Researcher: Which surface does this nanobody cover on its target, a DUF6891 domain-containing protein from Phycisphaerales?

The target sequence is: MTKDHTTMTTPTTNTTPRSTPRMTPDEVRDAIRAAFRNLRGRGYFCRMNFTCCSTCAWYEVPEGRAGKVVFYHRQDAQHLAEDGCCMLGWSGDGQEICEALREAGLKVEWNGSSDTRIQVASH

The starting binder is: EVQLVESGGGLVQPGGSLRLSCAASGGTSSNYDMGWFRQAPGKEREFVAAIDMSSGSTAYADSVKGRFTISADNSKNTAYLQMNSLKPEDTAVYYCAKLRGKYRFDWGQGTLVTVSS

Modelled complex:
């Protein structure tokens, strides 16, 4: 379920020839860092470059923290550097996580299922 | 109930090869990972390799890259670990693991691999 919170802008026209600003892979990574900082303030275990893969990442999550987690692993970081897209492993409140990611300026794709990862990218 | 049955361990000389198998039975057949961890005497259990059973994507610990290959046969719910160029430091009990959902691991009983002259 996608939350459409409104177009919040006042009556500013979209007069620029380019629609939404694109971010470089480094800017996407910086936005992820900002979202993770926000989510840590809400009790999430958040890690960038966290192990080599999802299996190893979930094994390494501290006991007692597995209910509120967001991470990307080193293979995801490689895709981010190459393509500007990053898949996130997560647990907890997917809507809350997506909102924090969007607030940081990321394009977020998620089908609403607790069994799937969340994708972030540049717009 | 998920059960994991490992096989293929044994004694092998350095430079040799072994192939481990892990067959999963019971449980759901939806999206999950299978893999291997290993534990050498006096050391903590460590990640070796994993495969996403639906996509075929694989990952390896740095210490085994280029020497070990994980693969799957989805029709048998079985993962395989081909271990080539074995070294004495690969000596360990190898545990098959199934990651279901996000953080729920099921473990096999372990199979001993000994690499010695």
């Amino acid at each position: 379920m996608t939350k459409d919170h409104t177009t919040m802008t006042t009556p500013t026209t979209n007069t620029t020839p380019r629609s939404t600003p694109r971010m470089t892979p480094d800017e996407v990574r910086d936005a992820i860092r900002a979202a993770f900082r926000n989510l840590r303030g809400r009790g999430y275990f958040c890690r960038m470059n966290f192990t080599c893969c999802s299996t190893c990442a979930w094994y390494e999550v501290p006991e007692g923290r597995a209910g509120k987690v967001v991470f990307y692993h080193r293979q995801d970081a490689q895709h981010l550097a190459e393509d500007g897209c990053c898949m996130l492993g997560w647990s907890g409140d997917g809507q809350e996580i997506c909102e924090a990611l969007r607030e940081a300026g990321l394009k977020v794709e998620w089908n609403g299922s607790s069994d799937t990862r969340i994708q972030v990218a540049s717009h | 109930e998920v059960q994991l049955v490992e096989s293929g361990g044994g004694l092998v000389q350095p430079g040799g090869s072994l192939r481990l198998s892990c067959a999963a039975s019971g449980g759901t057949s939806s999206n999950y990972d299978m893999g291997w961890f290993r534990q050498a005497p006096g050391k903590e259990r460590e990640f070796v390799a994993a495969i996403d059973m639906s996509s075929g994507s694989t990952a390896y610990a740095d210490s085994v890259k280029g020497r070990f290959t994980i693969s799957a046969d989805n029709s048998k719910n079985t993962a395989y670990l081909q271990m080539n160029s074995l070294k004495p430091e690969d000596t360990a009990v190898y545990y098959c693991a199934k990651l279901r959902g996000k953080y729920r691991f099921d473990w096999g009983q372990g199979t001993l691999v000994t690499v010695s002259s």

Modeller: It covers a helix bearing target T55, W58 and Y59, the neighbouring loops, and a strand carrying W90 and S91. The binder's framework lies against the helix and the cysteines just before it, while CDR3 surrounds target W58 and reaches the strand. Numbering is sequential along each chain, with no antibody scheme. All structures and outcomes here are computed, and none has been confirmed by experiment.

Researcher: Each step starts from the working design, the best so far. What does D33G do in CDR1?

Modeller: Computed binding goes down. Binder D33 hydrogen-bonds to target T55, whereas glycine has no side chain to do so and hardly reaches it. Binder L99 also loses contact with T55. A new backbone hydrogen bond from binder T58 to target Q75 apparently does not compensate.

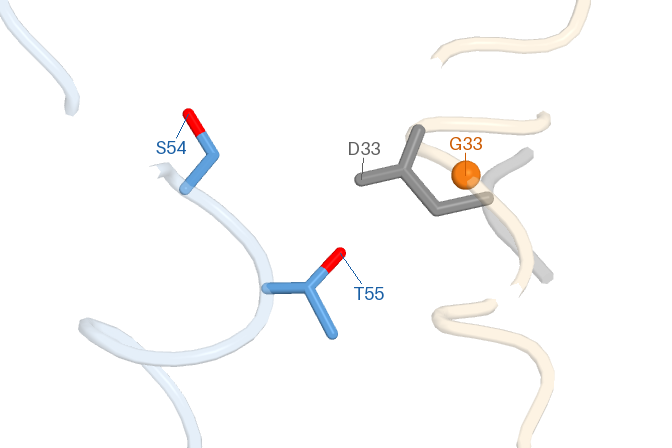
D33G beside target S54 and T55, with the old side chain gray, the new one orange and target residues blue. Dashes in these pictures mark polar contacts in a single prediction; the text counts only contacts that most of the models share.

Researcher: What about A50Q in CDR2 with F105K in CDR3?

Modeller: The pair ranks far lower. Binder A50 rests against target T55, and F105 against T55, W58 and Y59. The variant cannot be placed reliably on the target, so its contacts are unknown, and this step cannot separate the swaps.

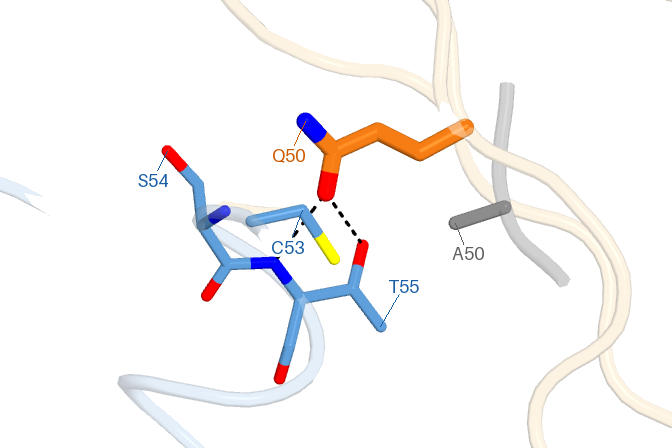
A50Q with target C53, S54 and T55.

Researcher: And F105S alone?

Modeller: The predicted effect is strongly negative. Serine replaces the ring that lies against target T55, W58 and Y59, and no dependable binding arrangement emerges. This aromatic patch probably needs a broad nonpolar partner, which would also fit the lysine result.

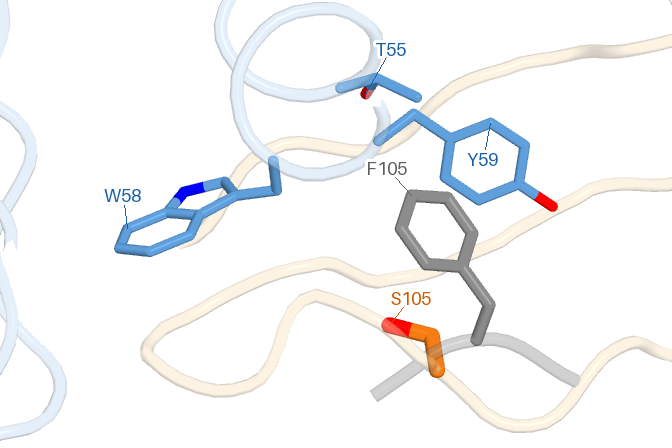
F105S with target T55, W58 and Y59.

Researcher: How does Y103K in CDR3 fare?

Modeller: It comes out ahead in the prediction and joins the working design. Tyrosine contacts target W58 and A66. Lysine keeps those, adds V61 and E63, and hydrogen-bonds to the backbone of W58, Y59 and V61. Its charged tip plausibly suits the carbonyl oxygens exposed where the helix ends. The gain comes despite binder K102 losing its hydrogen bonds to target W58 and W90.

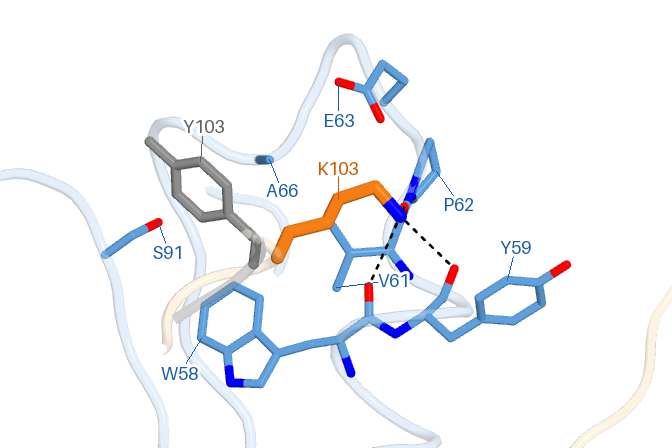
Y103K among target W58, Y59, V61, E63 and A66.

Researcher: With K103 in place, what happens with A50M plus L99V in CDR3?

Modeller: Computed binding drops sharply. Methionine still touches target T55, as alanine does, but valine gives up leucine's contact with W58 and only grazes T55. Binder K102 regains its bond to the target W90 backbone and loses contact with S91. Either swap could be responsible.

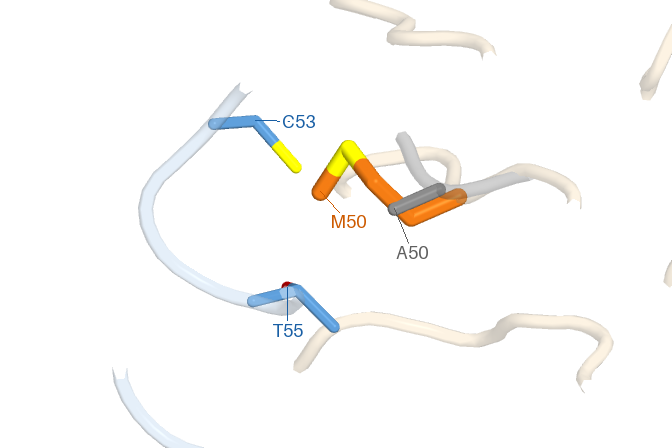
A50M beside target C53 and T55.

Researcher: What of K102Y and K103H together in CDR3?

Modeller: That design is predicted to bind more weakly. Tyrosine at 102 keeps target W58 but loses S91 and the hydrogen bond to the S114 backbone. Histidine at 103 touches W58 and A66 without lysine's backbone bonds. The rings seem to supply contact while sacrificing polar anchoring, though their separate costs are unknown.

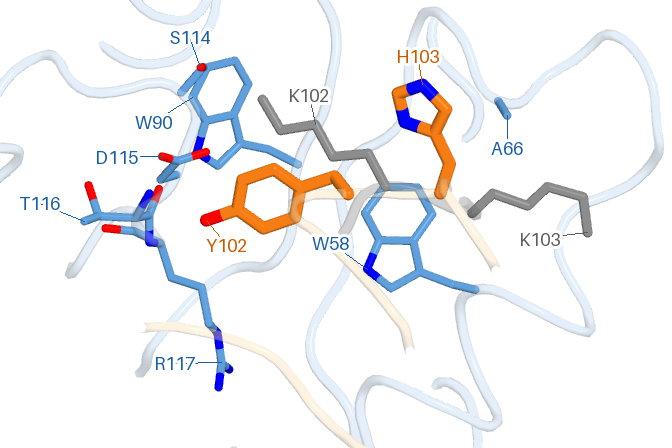
K102Y and K103H with target W58, A66, W90 and S114.

Researcher: And D33N with L99F?

Modeller: This step falls far behind in the prediction. It alters both binder D33's hydrogen-bonding group at target T55 and L99's fit against T55 and W58. The resulting placement is too uncertain to show whether lost charge or added bulk matters.

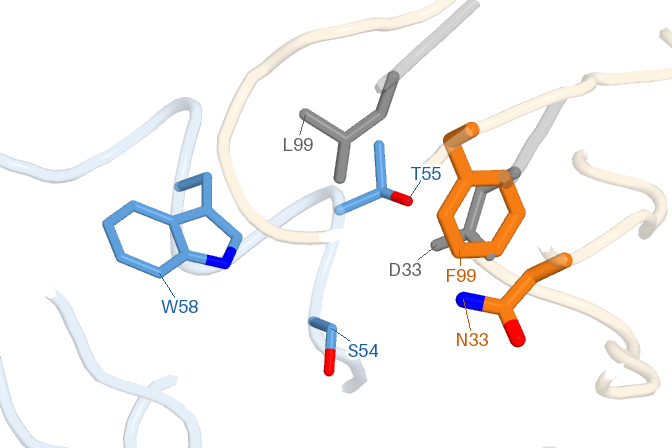
D33N and L99F near target S54, T55 and W58.

Researcher: What does L99S with K102R do?

Modeller: Computed binding goes up, and both swaps enter the working design. Serine keeps target T55 but lets go of W58. Arginine retains lysine's contacts with W58, S91 and the S114 backbone, adds close contact with W90 and S114, and hydrogen-bonds to the W90 backbone. Binder K103 meanwhile stops lying against target W58 and V61 but keeps its hydrogen bonds. Arginine's flat, donor-rich end may suit these tryptophans and carbonyls, but the credit belongs to the pair.

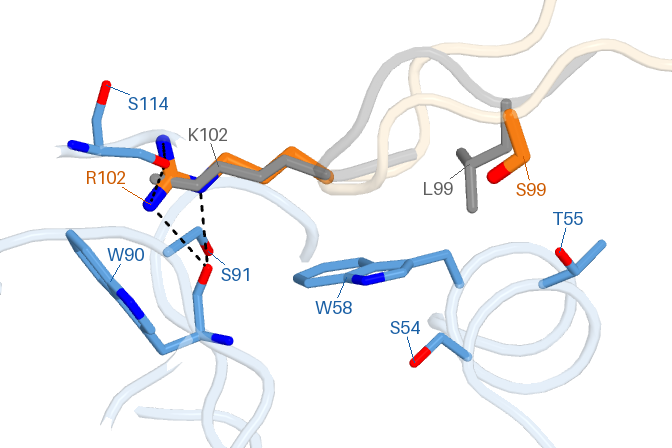
L99S and K102R with target T55, W58, W90, S91 and S114.

Researcher: From this design, with S99, R102 and K103, how does K103W rank?

Modeller: Much lower. Lysine bonds to the backbone of target W58, Y59 and V61 and touches E63 and A66. With tryptophan there is no trustworthy structure of the complex, though a rigid, uncharged ring seems unlikely to reproduce that network.

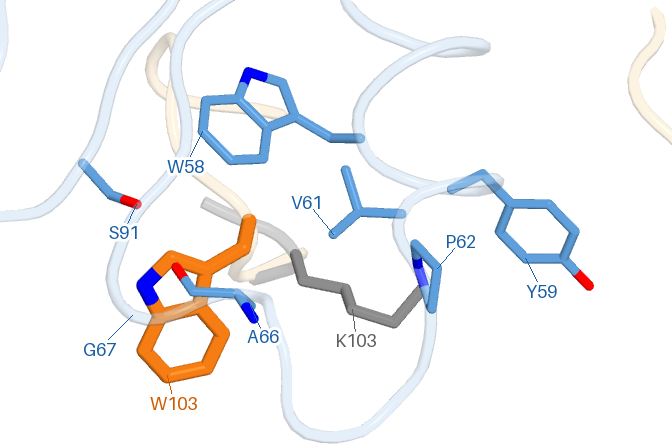
K103W with target W58, Y59, V61 and A66.

Researcher: What about G101V and R102P in CDR3?

Modeller: The predicted effect is large and negative. Valine rests against target W58, which glycine only brushes, and binder F105 gains contact with T55. But proline keeps only S91 of arginine's partners, losing the bonds to W90 and S114, and binder K103 loses target E63. Proline cannot donate hydrogen bonds, and both swaps may restrict the loop's shape.

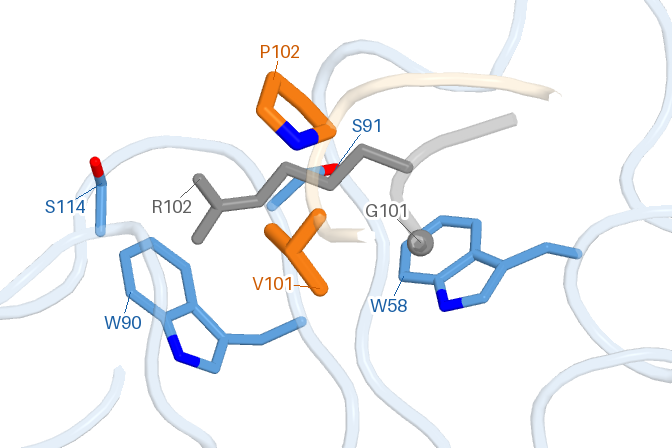
G101V and R102P with target W58, W90, S91 and S114.

Researcher: Suppose K103Y restores the starting tyrosine?

Modeller: The variant is predicted to bind far more weakly. Tyrosine contacts target W58, A66 and S91, but lysine's backbone bonds vanish, as does binder R102's bond to target W90. Binder T58 gains a backbone bond to target Q75, and F105 a contact with T55, without rescuing it. As a single swap, this reinforces the case for lysine.

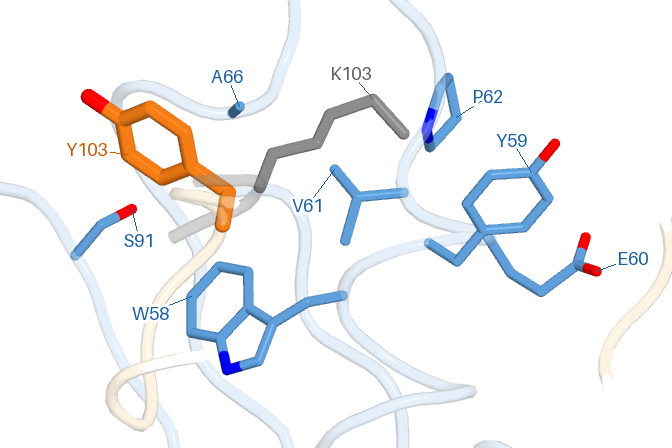
K103Y among target W58, Y59, V61, A66 and S91.

Researcher: And T58R in the binder's CDR2 together with K103S?

Modeller: Computed binding falls steeply. Binder position 58 only skims target Q75 with either residue. Serine at 103 keeps the bond to the target W58 backbone but loses Y59, V61, E63 and A66, and binder R102 no longer lies against W90. Serine is probably too short, although a cost from T58R cannot be excluded.

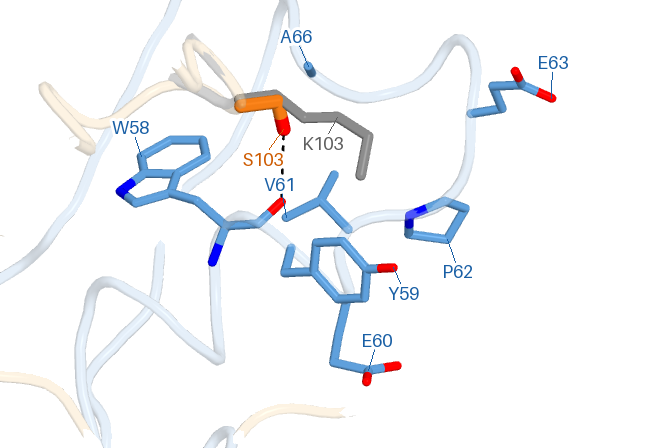
K103S with target W58, Y59, V61, E63 and A66.

Researcher: What does the binder swap T58S do alone?

Modeller: The ranking is essentially unchanged, and the working design keeps threonine. Both residues make only glancing contact with target Q75, so threonine's extra methyl group appears to matter little.

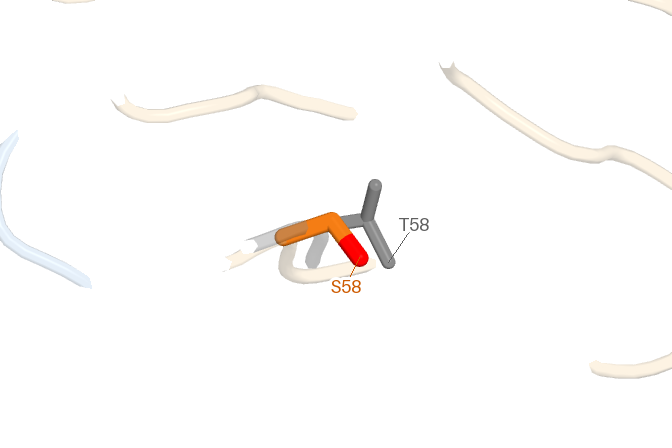
T58S, with no target residue close enough to be drawn.

Researcher: How about A50V with S99L?

Modeller: They come out far behind in the prediction. Both positions still touch target T55, and binder K103 regains contact with W58, so the contacts do not explain the drop. Crowding at 50 is possible, but the return to leucine is not ruled out.

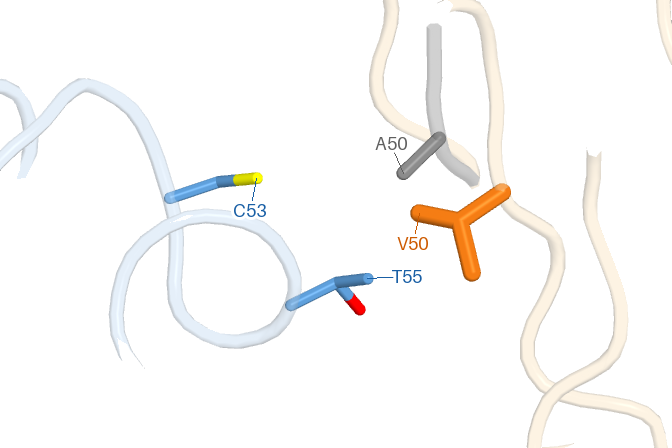
A50V beside target C53 and T55.

Researcher: What if R102K and K103Y revert together?

Modeller: The design ranks much lower. Lysine at 102 keeps most of arginine's contacts, losing target S91 and adding a backbone hydrogen bond to W58. Tyrosine again trades the bonds at the helix end for contact with W58, A66 and S91. Binder R45 loses target Y59, while F105 gains T55. Since K103Y alone is very costly, it could account for this result.

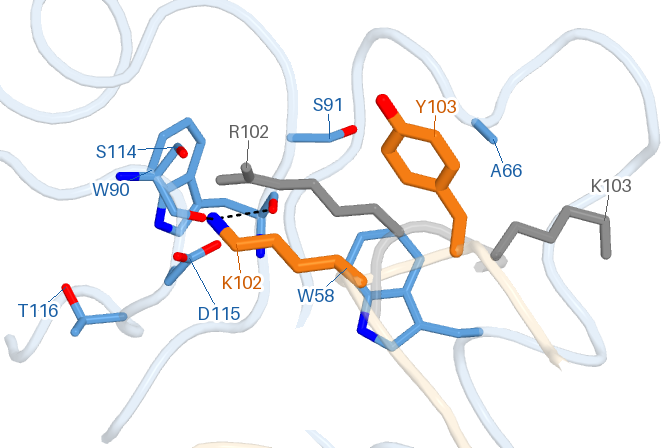
R102K and K103Y with target W58, A66, W90, S91 and S114.

Researcher: And N31D in CDR1 with G101R in CDR3?

Modeller: Predicted binding is far weaker. Binder N31 scarcely meets target D115, and G101 scarcely meets W58. The variant has no reliable placement, so repulsion between aspartates and a loop that needs glycine both remain guesses.

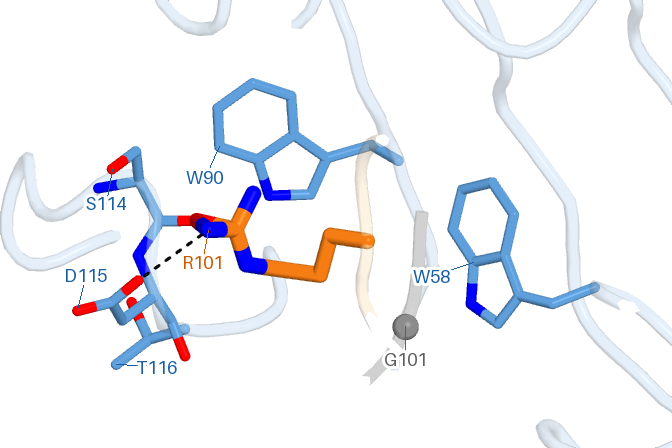
G101R near target W58, W90, S114 and D115.

Researcher: What comes of A50R with F105W?

Modeller: The predicted effect is heavily negative. Both swaps add bulk against the helix, where binder A50 meets target T55 and F105 meets W58 and Y59. Crowding is plausible, but the modelled complex is too uncertain to show it or to single out either swap.

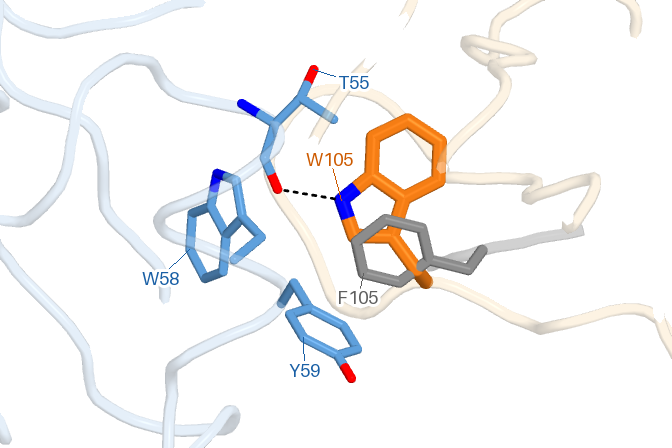
F105W with target T55, W58 and Y59.

Researcher: Which design is best overall?

Modeller: The one carrying L99S, K102R and Y103K, which ranks far higher than the start. Its interface is confidently predicted and also includes a salt bridge from binder R104 to target D115.

Its sequence is: EVQLVESGGGLVQPGGSLRLSCAASGGTSSNYDMGWFRQAPGKEREFVAAIDMSSGSTAYADSVKGRFTISADNSKNTAYLQMNSLKPEDTAVYYCAKSRGRKRFDWGQGTLVTVSS

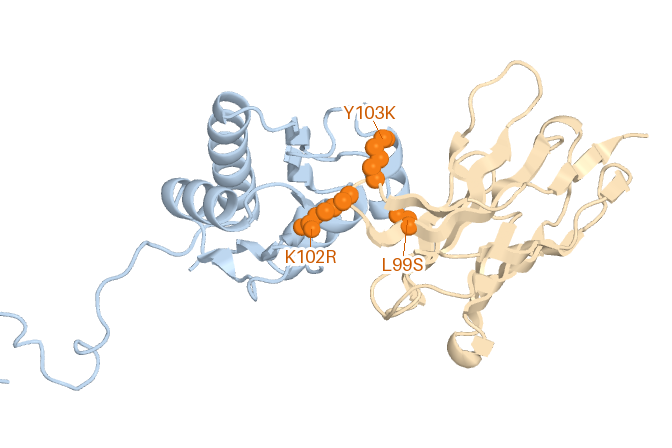
The whole final complex, with the target pale blue, the binder pale orange and side chains that differ from the start as orange spheres.

Researcher: So what does this target want from a binder?

Modeller: The predictions favor long, positively charged hydrogen-bond donors in CDR3 that reach the target's backbone. Lysine at binder 103, bonding to target W58, Y59 and V61, has the clearest support. Arginine at 102, reaching target W90 and S114, is favored together with serine at 99.

Along the helix, they favor keeping binder F105 against target W58 and Y59, and D33 bonded to T55. Framework F37, R45, F47 and W107 cover the helix and nearby cysteines, although no swap tests them. Binder 58 accepts threonine or serine.

They argue against tyrosine or tryptophan at binder 103, serine at 105 and glycine at 33. Larger residues at 50 or 101, proline at 102 and serine at 103 also look worth avoiding, with less certainty because each appears only alongside another swap.